# Editing a nanobody against a DUF1844 protein

The target is a DUF1844 domain-containing protein from a Desulfobacteraceae bacterium.

Target sequence: MKKDTDGRENGAAKETARPPLPEVNFSSFIFSLSSTALFHLGEIADPQTGEKKQDLPLAKHSIDTLGMLREKTKGNLSREEEKFLESILTELRLRYVKLTK

Starting nanobody, numbered sequentially like the target: EVQLVESGGGLVQPGGSLRLSCAASGFTFSSYLMSWVRQAPGKGLEWVSYIFDLLNLTNYADSVKGRFTISRDNSKNTLYLQMNSLRAEDTASYYCARSSLFSPYFDVWGQGTLVTVSS

The two are predicted to dock like this:
Amino acid sequence: MKKDTDGRENGAAKETARPPLPEVNFSSFIFSLSSTALFHLGEIADPQTGEKKQDLPLAKHSIDTLGMLREKTKGNLSREEEKFLESILTELRLRYVKLTK
Amino acid sequence: EVQLVESGGGLVQPGGSLRLSCAASGFTFSSYLMSWVRQAPGKGLEWVSYIFDLLNLTNYADSVKGRFTISRDNSKNTLYLQMNSLRAEDTASYYCARSSLFSPYFDVWGQGTLVTVSS
């Protein structure tokens, strides 16, 4: 059986083919935005270069995007999704403030 | 290069326990949200649990809360799932998955390890 049952994909890594994309979900989206913020806060190294770089304006932009999403999704999230987003926002804002003192 | 390899699956009786491991290589393991996802025979994928060390977050699907514990050892680049009080409905292939840092999906998966809960 091909590897399509693992949600990503089938077959060996093909040098010219993109891996199959798994289902999109809200928590994975929030995670990706949080990791972008952490990257610009200097907490995550660039996977390509291994370098950590701080860009506080872009970090704030990423954090503000998460803030906007919290407002736009109010009342529409599962309990788990809401807790995840709130926890992420709280943690990222604290880290941002510590770096801008 | 980037790989996830699961192990620890097997046959176990209802009420039993198993510990799954996922060995990670080729990336900075500690930076990533890691998940366990399972697929019961003939069913779709079901998210089980995640752990995200940088922000100290863990969570579980309602179906496994109180019975399963996700953990990781960043010094060994290994993700774990301790499964206690196993039930027949936990029978599935269990996959270790890495969330993409910059896209809303899992970008690396392991091959899976089969857990069969049967008397």

Every structure and effect described here comes from comparing computed predictions, and none is measured.

## 1. Y50F

The binder's Y50, in CDR2, rests against F84 on a target helix. When Y50F is introduced, predicted binding holds steady. The pose shifts, but phenylalanine keeps the F84 contact, suggesting that the hydroxyl adds little. The starting design remains the parent, the best design so far and the base for the next edit.

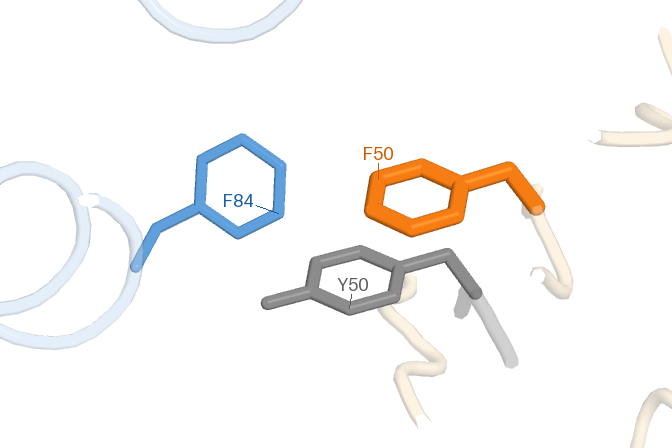
Y50F beside target F84, with the old side chain in gray, the new one in orange and target residues in blue. In every panel, a dashed line is a polar contact in that particular model; a bond that most other predictions lack is treated as absent in the text.

## 2. L57M and F102T

In CDR2, L57 lies against target F84, S87 and I88, while F102 in CDR3 meets target P47. With both edits, predicted binding is enhanced, and this design becomes the parent.

Methionine keeps leucine's partners, and threonine only grazes target S32. In the shifted pose, binder P104 reaches target V24, although binder K65 loses its salt bridge to target E80. A flexible methionine or a less bulky CDR3 may let the binder settle better, but their contributions cannot be separated.

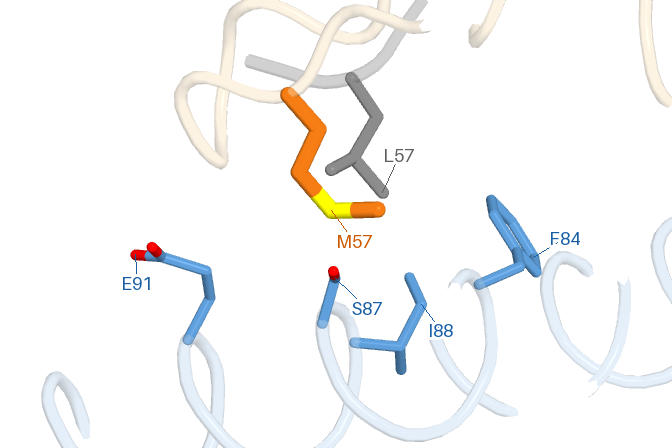
L57M with target F84, S87, I88 and E91.

## 3. L33W and Y105N

L33, in CDR1, touches target F31 and F84, and Y105, in CDR3, lies on target P22 and V24. The double variant loses predicted affinity, so the parent stays.

Tryptophan adds target I88 and a hydrogen bond to target S34, but asparagine finds no stable partner, and binder F52 slips off target F31. Either crowding at F31 or lost packing on the target's loop could be responsible.

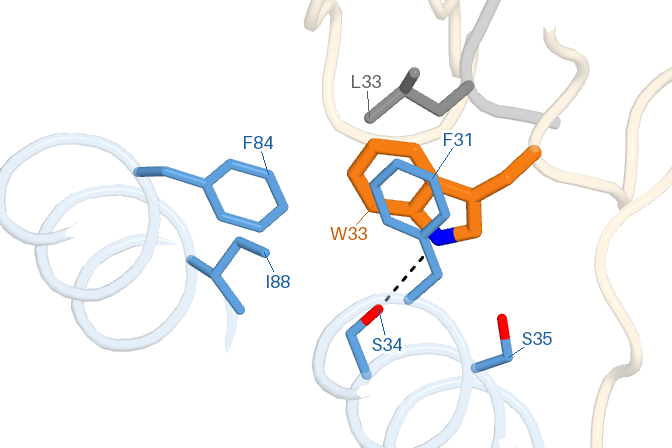
L33W with target F31, S34, S35, F84 and I88.

## 4. L54W

The backbone of L54, in CDR2, forms a hydrogen bond with target R95. When L54W is introduced into the parent, predicted binding declines sharply, and the edit is dropped. No reliable binding arrangement emerges. A backbone bond depends on how the loop sits, and the large indole ring may disturb that placement.

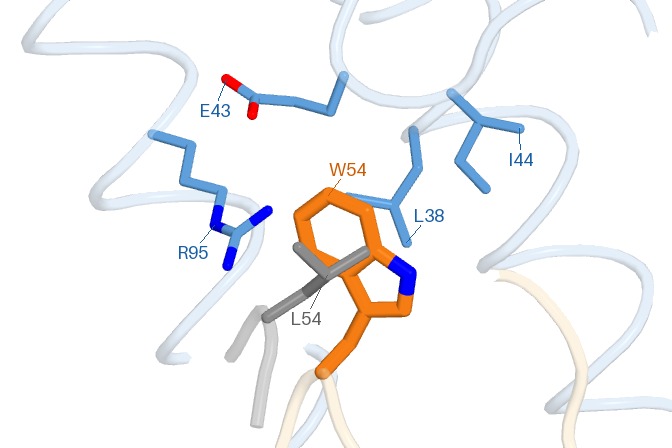
L54W with target L38, E43, I44 and R95.

## 5. Y105I

This step changes only Y105, the CDR3 residue covering target P22 and V24. The mutant's predicted binding is diminished, and the parent is retained. Isoleucine still meets P22 in a shifted pose but misses V24. Aromatic rings stack well on proline, and a shorter, branched side chain probably covers this loop less effectively.

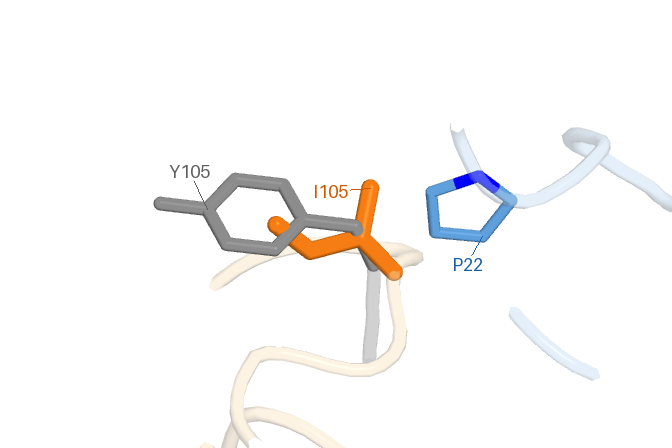
Y105I near target P22, with the old binder laid onto the new pose.

## 6. L54E and L101S

L54 supplies the backbone bond to target R95. L101, in CDR3, nestles against target F31 and S35, with a backbone hydrogen bond to S35. This variant loses much of its predicted affinity and is discarded.

Its placement on the target is too uncertain to interpret. Glutamate might seem a natural partner for R95, but both edits trade nonpolar side chains for polar ones, and either could be costly.

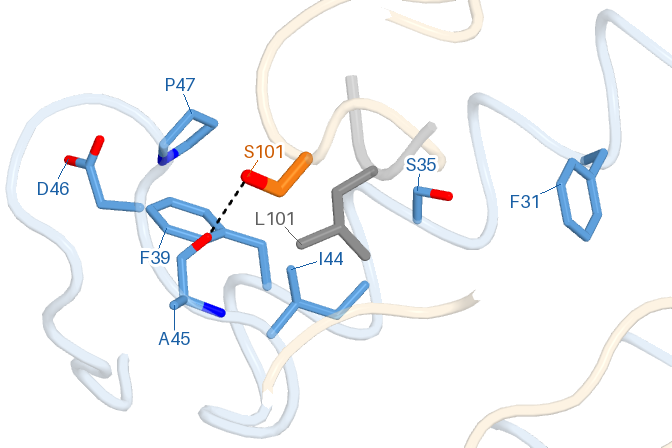
L101S with target F31, S35, F39 and I44 through P47.

## 7. F106M

F106, in CDR3, only brushes target P22, N25 and S28. When F106M is introduced, predicted binding improves, giving a new parent that carries L57M, F102T and F106M.

Methionine lies against D4 near the target's N-terminus, while binder L55 gives up target L38. A flexible chain may fit this loop-rich edge better than a rigid ring, though the contacts explain the gain only partly.

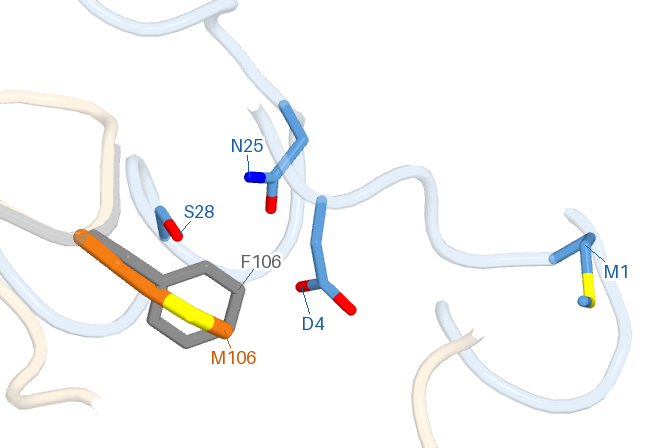
F106M with target M1, D4, N25 and S28.

## 8. L54W and Y105F

In the new parent, L54 still bonds to target R95 through its backbone, and Y105 touches target P22. The double mutant's predicted binding is greatly diminished, so neither edit is kept.

Tryptophan meets target L38 and E91, but the R95 bond disappears, and phenylalanine holds no lasting contact. Binder S31, L33 and M57 also lose hydrophobic partners as the pose moves. Step 4 suggests that L54W could suffice for the decline, leaving the value of the Y105 hydroxyl unresolved.

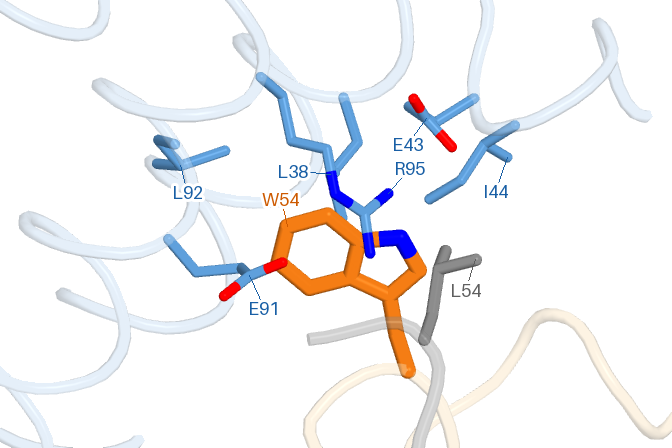
L54W with target L38, E43, I44, E91, L92 and R95.

## 9. L55K

L55, in CDR2, sits against E91, L92 and R95 on a target helix. The L55K variant loses a great deal of predicted affinity and is set aside. It yields no dependable model of the complex. Although E91 offers an opposite charge, leucine probably fits against the nonpolar parts of these side chains, where lysine would bring a positive charge close to R95.

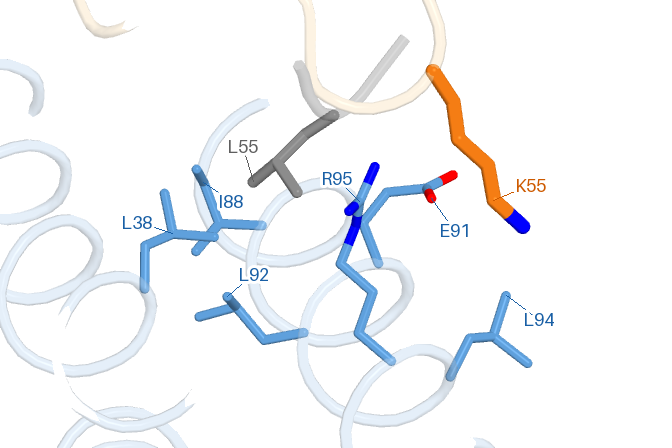
L55K laid onto the parent's pose, with target L38, I88, E91, L92, L94 and R95.

## 10. P104F

P104, in CDR3, touches target V24 and F29 and makes a backbone-to-backbone hydrogen bond with target N25. When P104F is introduced, predicted binding declines steeply, and the parent stands.

Phenylalanine keeps V24 and F29 and adds target S32, but the pose shifts and the N25 bond is lost. Proline restricts the backbone, so it likely holds CDR3 in a shape that extra packing cannot replace.

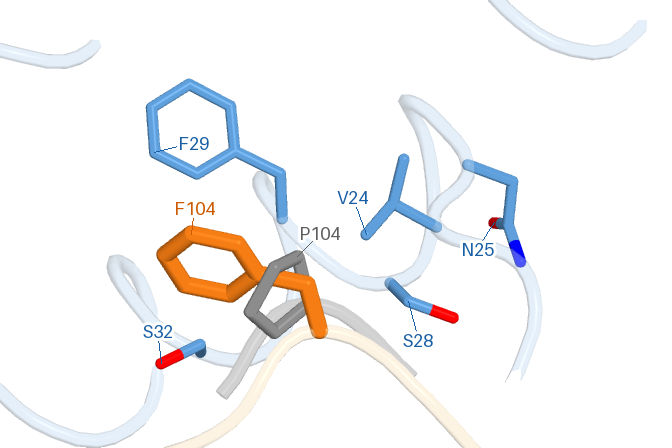
P104F with target V24, N25, S28, F29 and S32.

## 11. S100R

S100, in CDR3, makes only glancing contact with target F31 and S32. Predicted binding of the S100R mutant is strongly diminished, and the edit is not carried forward. No trustworthy pose is found. A lightly touching residue need not have free space around it, and arginine may be too large or too charged for this spot.

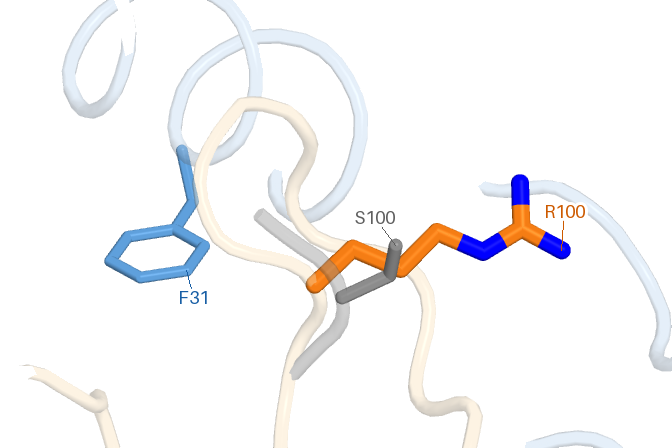
S100R laid onto the parent's pose, near target F31.

## 12. M57L and T102F

These edits undo step 2 while keeping M106. Binder M57 lies on target F84, S87 and I88, and T102 skims target S32. The variant loses substantial predicted affinity, so M57 and T102 stay.

Leucine has the same partners as methionine, while phenylalanine merely grazes target S32, S35 and T36 in a shifted pose. The result supports the pair from step 2, but neither it nor the contacts show which member matters more.

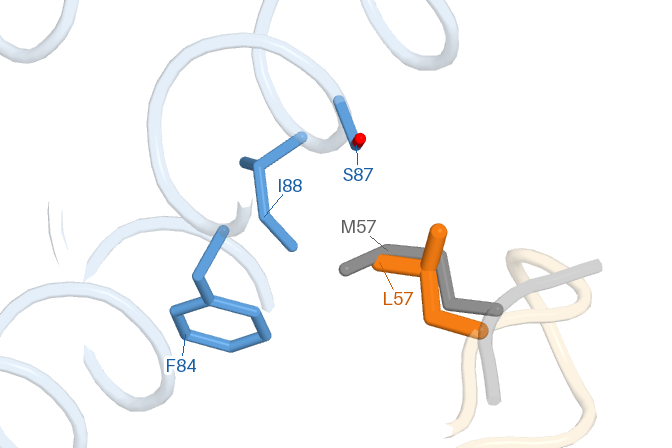
M57L with target F84, S87 and I88.

## 13. Y50W and L101I

Binder Y50 touches target F84, while L101 lies against target F31 and S35 and bonds to S35. When both edits are introduced, predicted binding declines markedly, and the parent is unchanged.

Tryptophan keeps F84, but isoleucine loses the F31 packing and the S35 bond. Binder P104 also loses its bond to target N25. Branching next to the backbone may unseat CDR3, although the larger ring at position 50 could equally drive the shift.

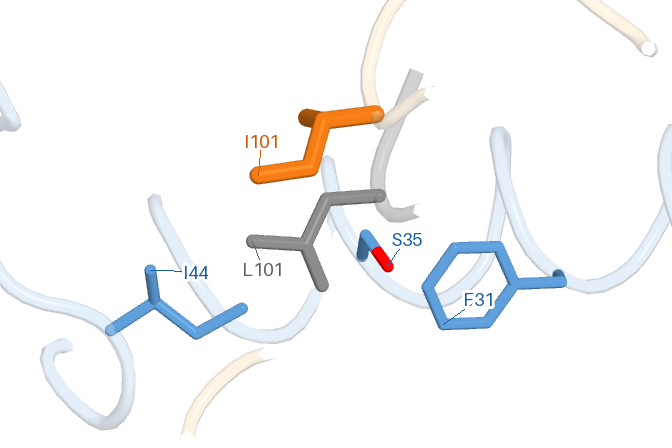
L101I with target F31, S35 and I44.

## 14. S99I

S99, in CDR3, rests on target F31. The S99I mutant's predicted binding is heavily diminished, and serine is retained. The complex has no convincing modelled arrangement. Isoleucine would ordinarily suit an aromatic neighbour, but binder L33, F52 and L101 already surround F31, probably leaving room for only a small residue.

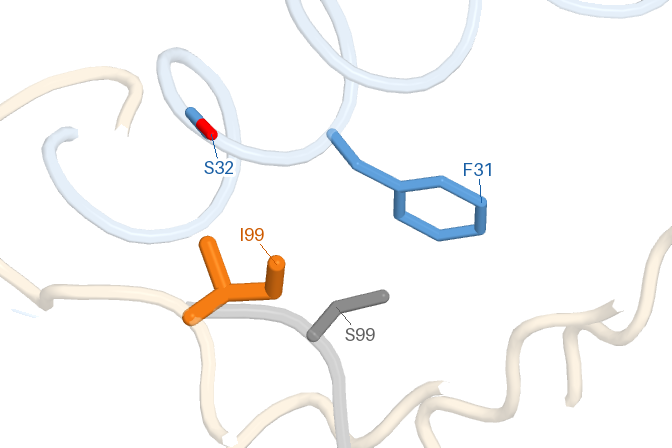
S99I with target F31 and S32.

## 15. Y105G

Y105G removes the CDR3 side chain that lies on target P22. The variant loses predicted affinity and is not kept.

Glycine makes a backbone hydrogen bond to target S28, and framework W109 of the binder reaches P22, but binder P104 loses its bond to target N25. As with isoleucine, the result suggests that tyrosine helps seat CDR3 against the target's loop.

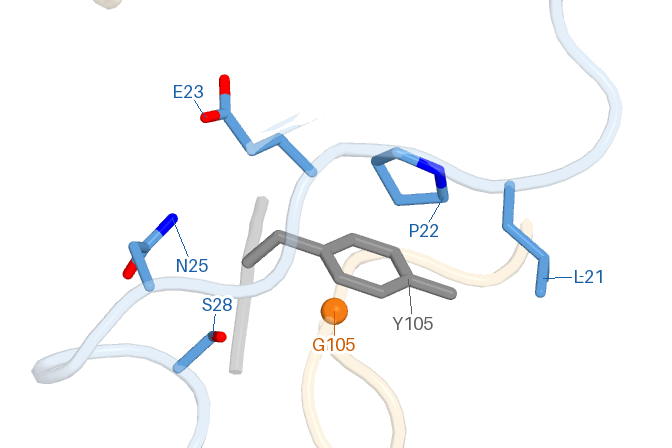
Y105G with target L21, P22, E23, N25 and S28.

## 16. S31Y and D107N

S31, in CDR1, touches target I44, whereas D107, in CDR3, has no persistent target contact. When both edits enter the parent, predicted binding declines sharply, and both are dropped.

Tyrosine keeps I44, adds target A45 and hydrogen-bonds to its backbone. Asparagine stays out of contact. The pose moves, however, and the bond between binder P104 and target N25 breaks. Added bulk in CDR1 or a lost charge in CDR3 might explain the movement.

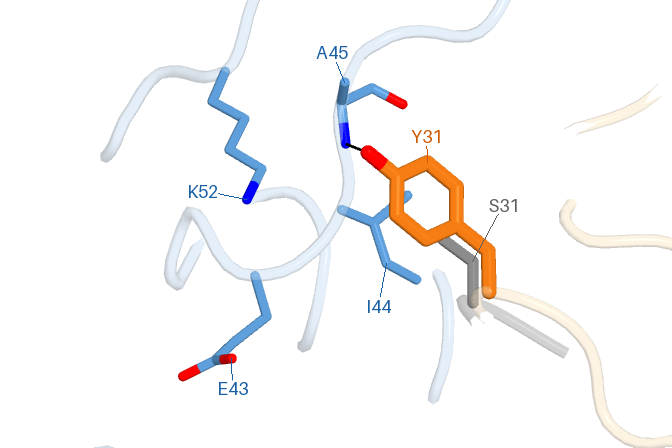
S31Y with target E43, I44, A45 and K52.

## 17. S99R

This step returns to S99, the small CDR3 residue against target F31. Predicted binding of the S99R mutant is much diminished, and the parent remains.

Arginine keeps F31 and hydrogen-bonds to target S28 and S32. Meanwhile, binder L33 and Y50 leave target F84, and binder L55 leaves target R95. Together with S99I, this suggests that a larger residue here displaces the binder, whether it is polar or hydrophobic.

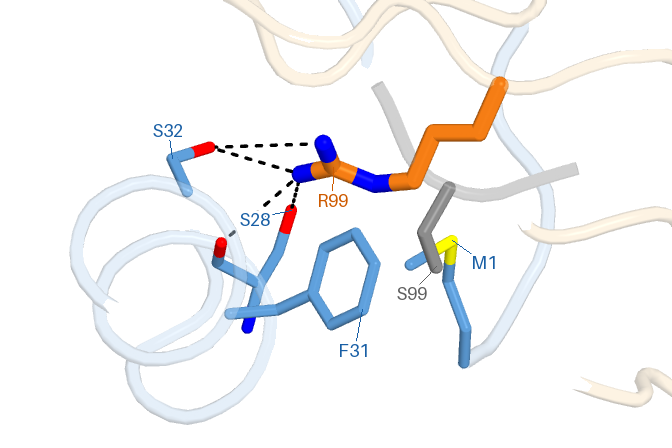
S99R with target M1, S28, F31 and S32.

## 18. L55F

The edit puts an aromatic ring in place of L55, which meets target E91, L92 and R95. The L55F variant loses predicted affinity, so leucine stays.

Phenylalanine keeps those partners and adds target L38 and I88 as the pose shifts, so missing contacts do not explain the decline. The loss is milder than with lysine, suggesting that this site prefers a nonpolar residue of leucine's size and shape.

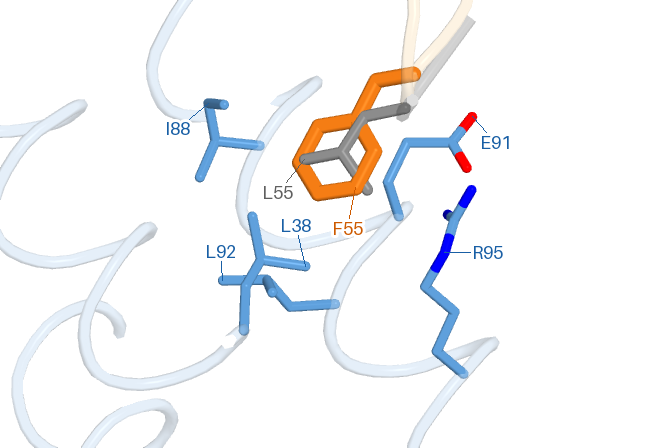
L55F with target L38, I88, E91, L92 and R95.

## 19. F52L and L54Y

In CDR2, F52 lies against target F31 and L38, and L54 makes the backbone bond to target R95. When both edits are introduced, predicted binding declines steeply, and the parent is kept.

Leucine holds F31 but trades L38 for target F84. Tyrosine takes up L38 and lacks the R95 bond. This resembles the trouble with tryptophan at position 54, though losing the ring at position 52 may also contribute.

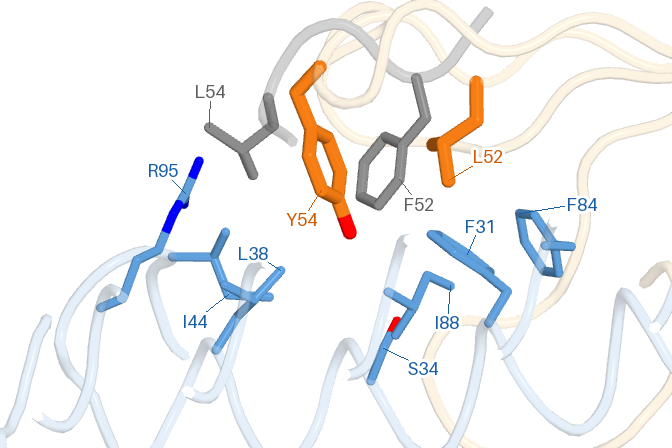
F52L and L54Y with target F31, S34, L38, I44, F84, I88 and R95.

## What the target wants from a binder

The best design overall comes from step 7 and carries L57M, F102T and F106M. Its predicted binding is far better than the starting design's, with moderate confidence in the modelled interface.

Final sequence: EVQLVESGGGLVQPGGSLRLSCAASGFTFSSYLMSWVRQAPGKGLEWVSYIFDLLNMTNYADSVKGRFTISRDNSKNTLYLQMNSLRAEDTASYYCARSSLTSPYMDVWGQGTLVTVSS

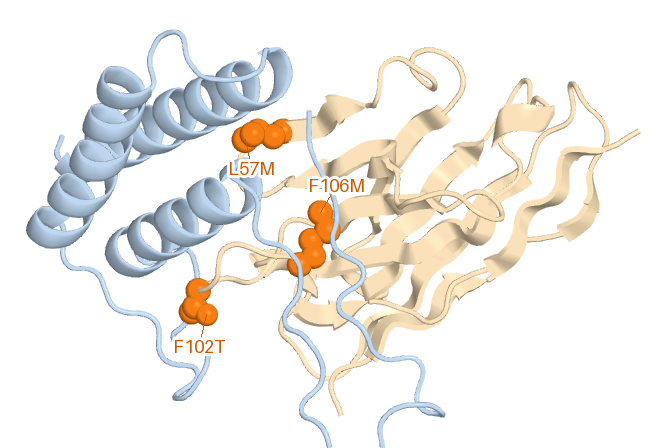
The final complex, with the target in pale blue, the binder in pale orange and side chains that differ from the start as orange spheres.

The predictions favor close, mostly nonpolar packing on the target's helices. Target F31 is enclosed by binder L33, F52, L101 and a small S99. Target F84 meets an aromatic residue at binder position 50, where tyrosine and phenylalanine fare alike. Further along that helix, binder M57 covers target S87 and I88, and leucine is preferred at position 55, against target E91, L92 and R95. M57 is supported only in combination with T102.

The predictions also favor keeping the backbone hydrogen bonds from binder L54, L101 and P104 to target R95, S35 and N25, respectively. Against the target's N-terminal region, they prefer a rigid proline at binder position 104, tyrosine at 105 and a flexible methionine at 106.

The edits to avoid, on this computed evidence, add bulk at binder positions 54, 99, 100 or 104, put lysine or phenylalanine at 55, or shrink the side chain at 105. New contacts alone are a poor guide, since several variants gain them while shifting the binder and lowering its predicted affinity.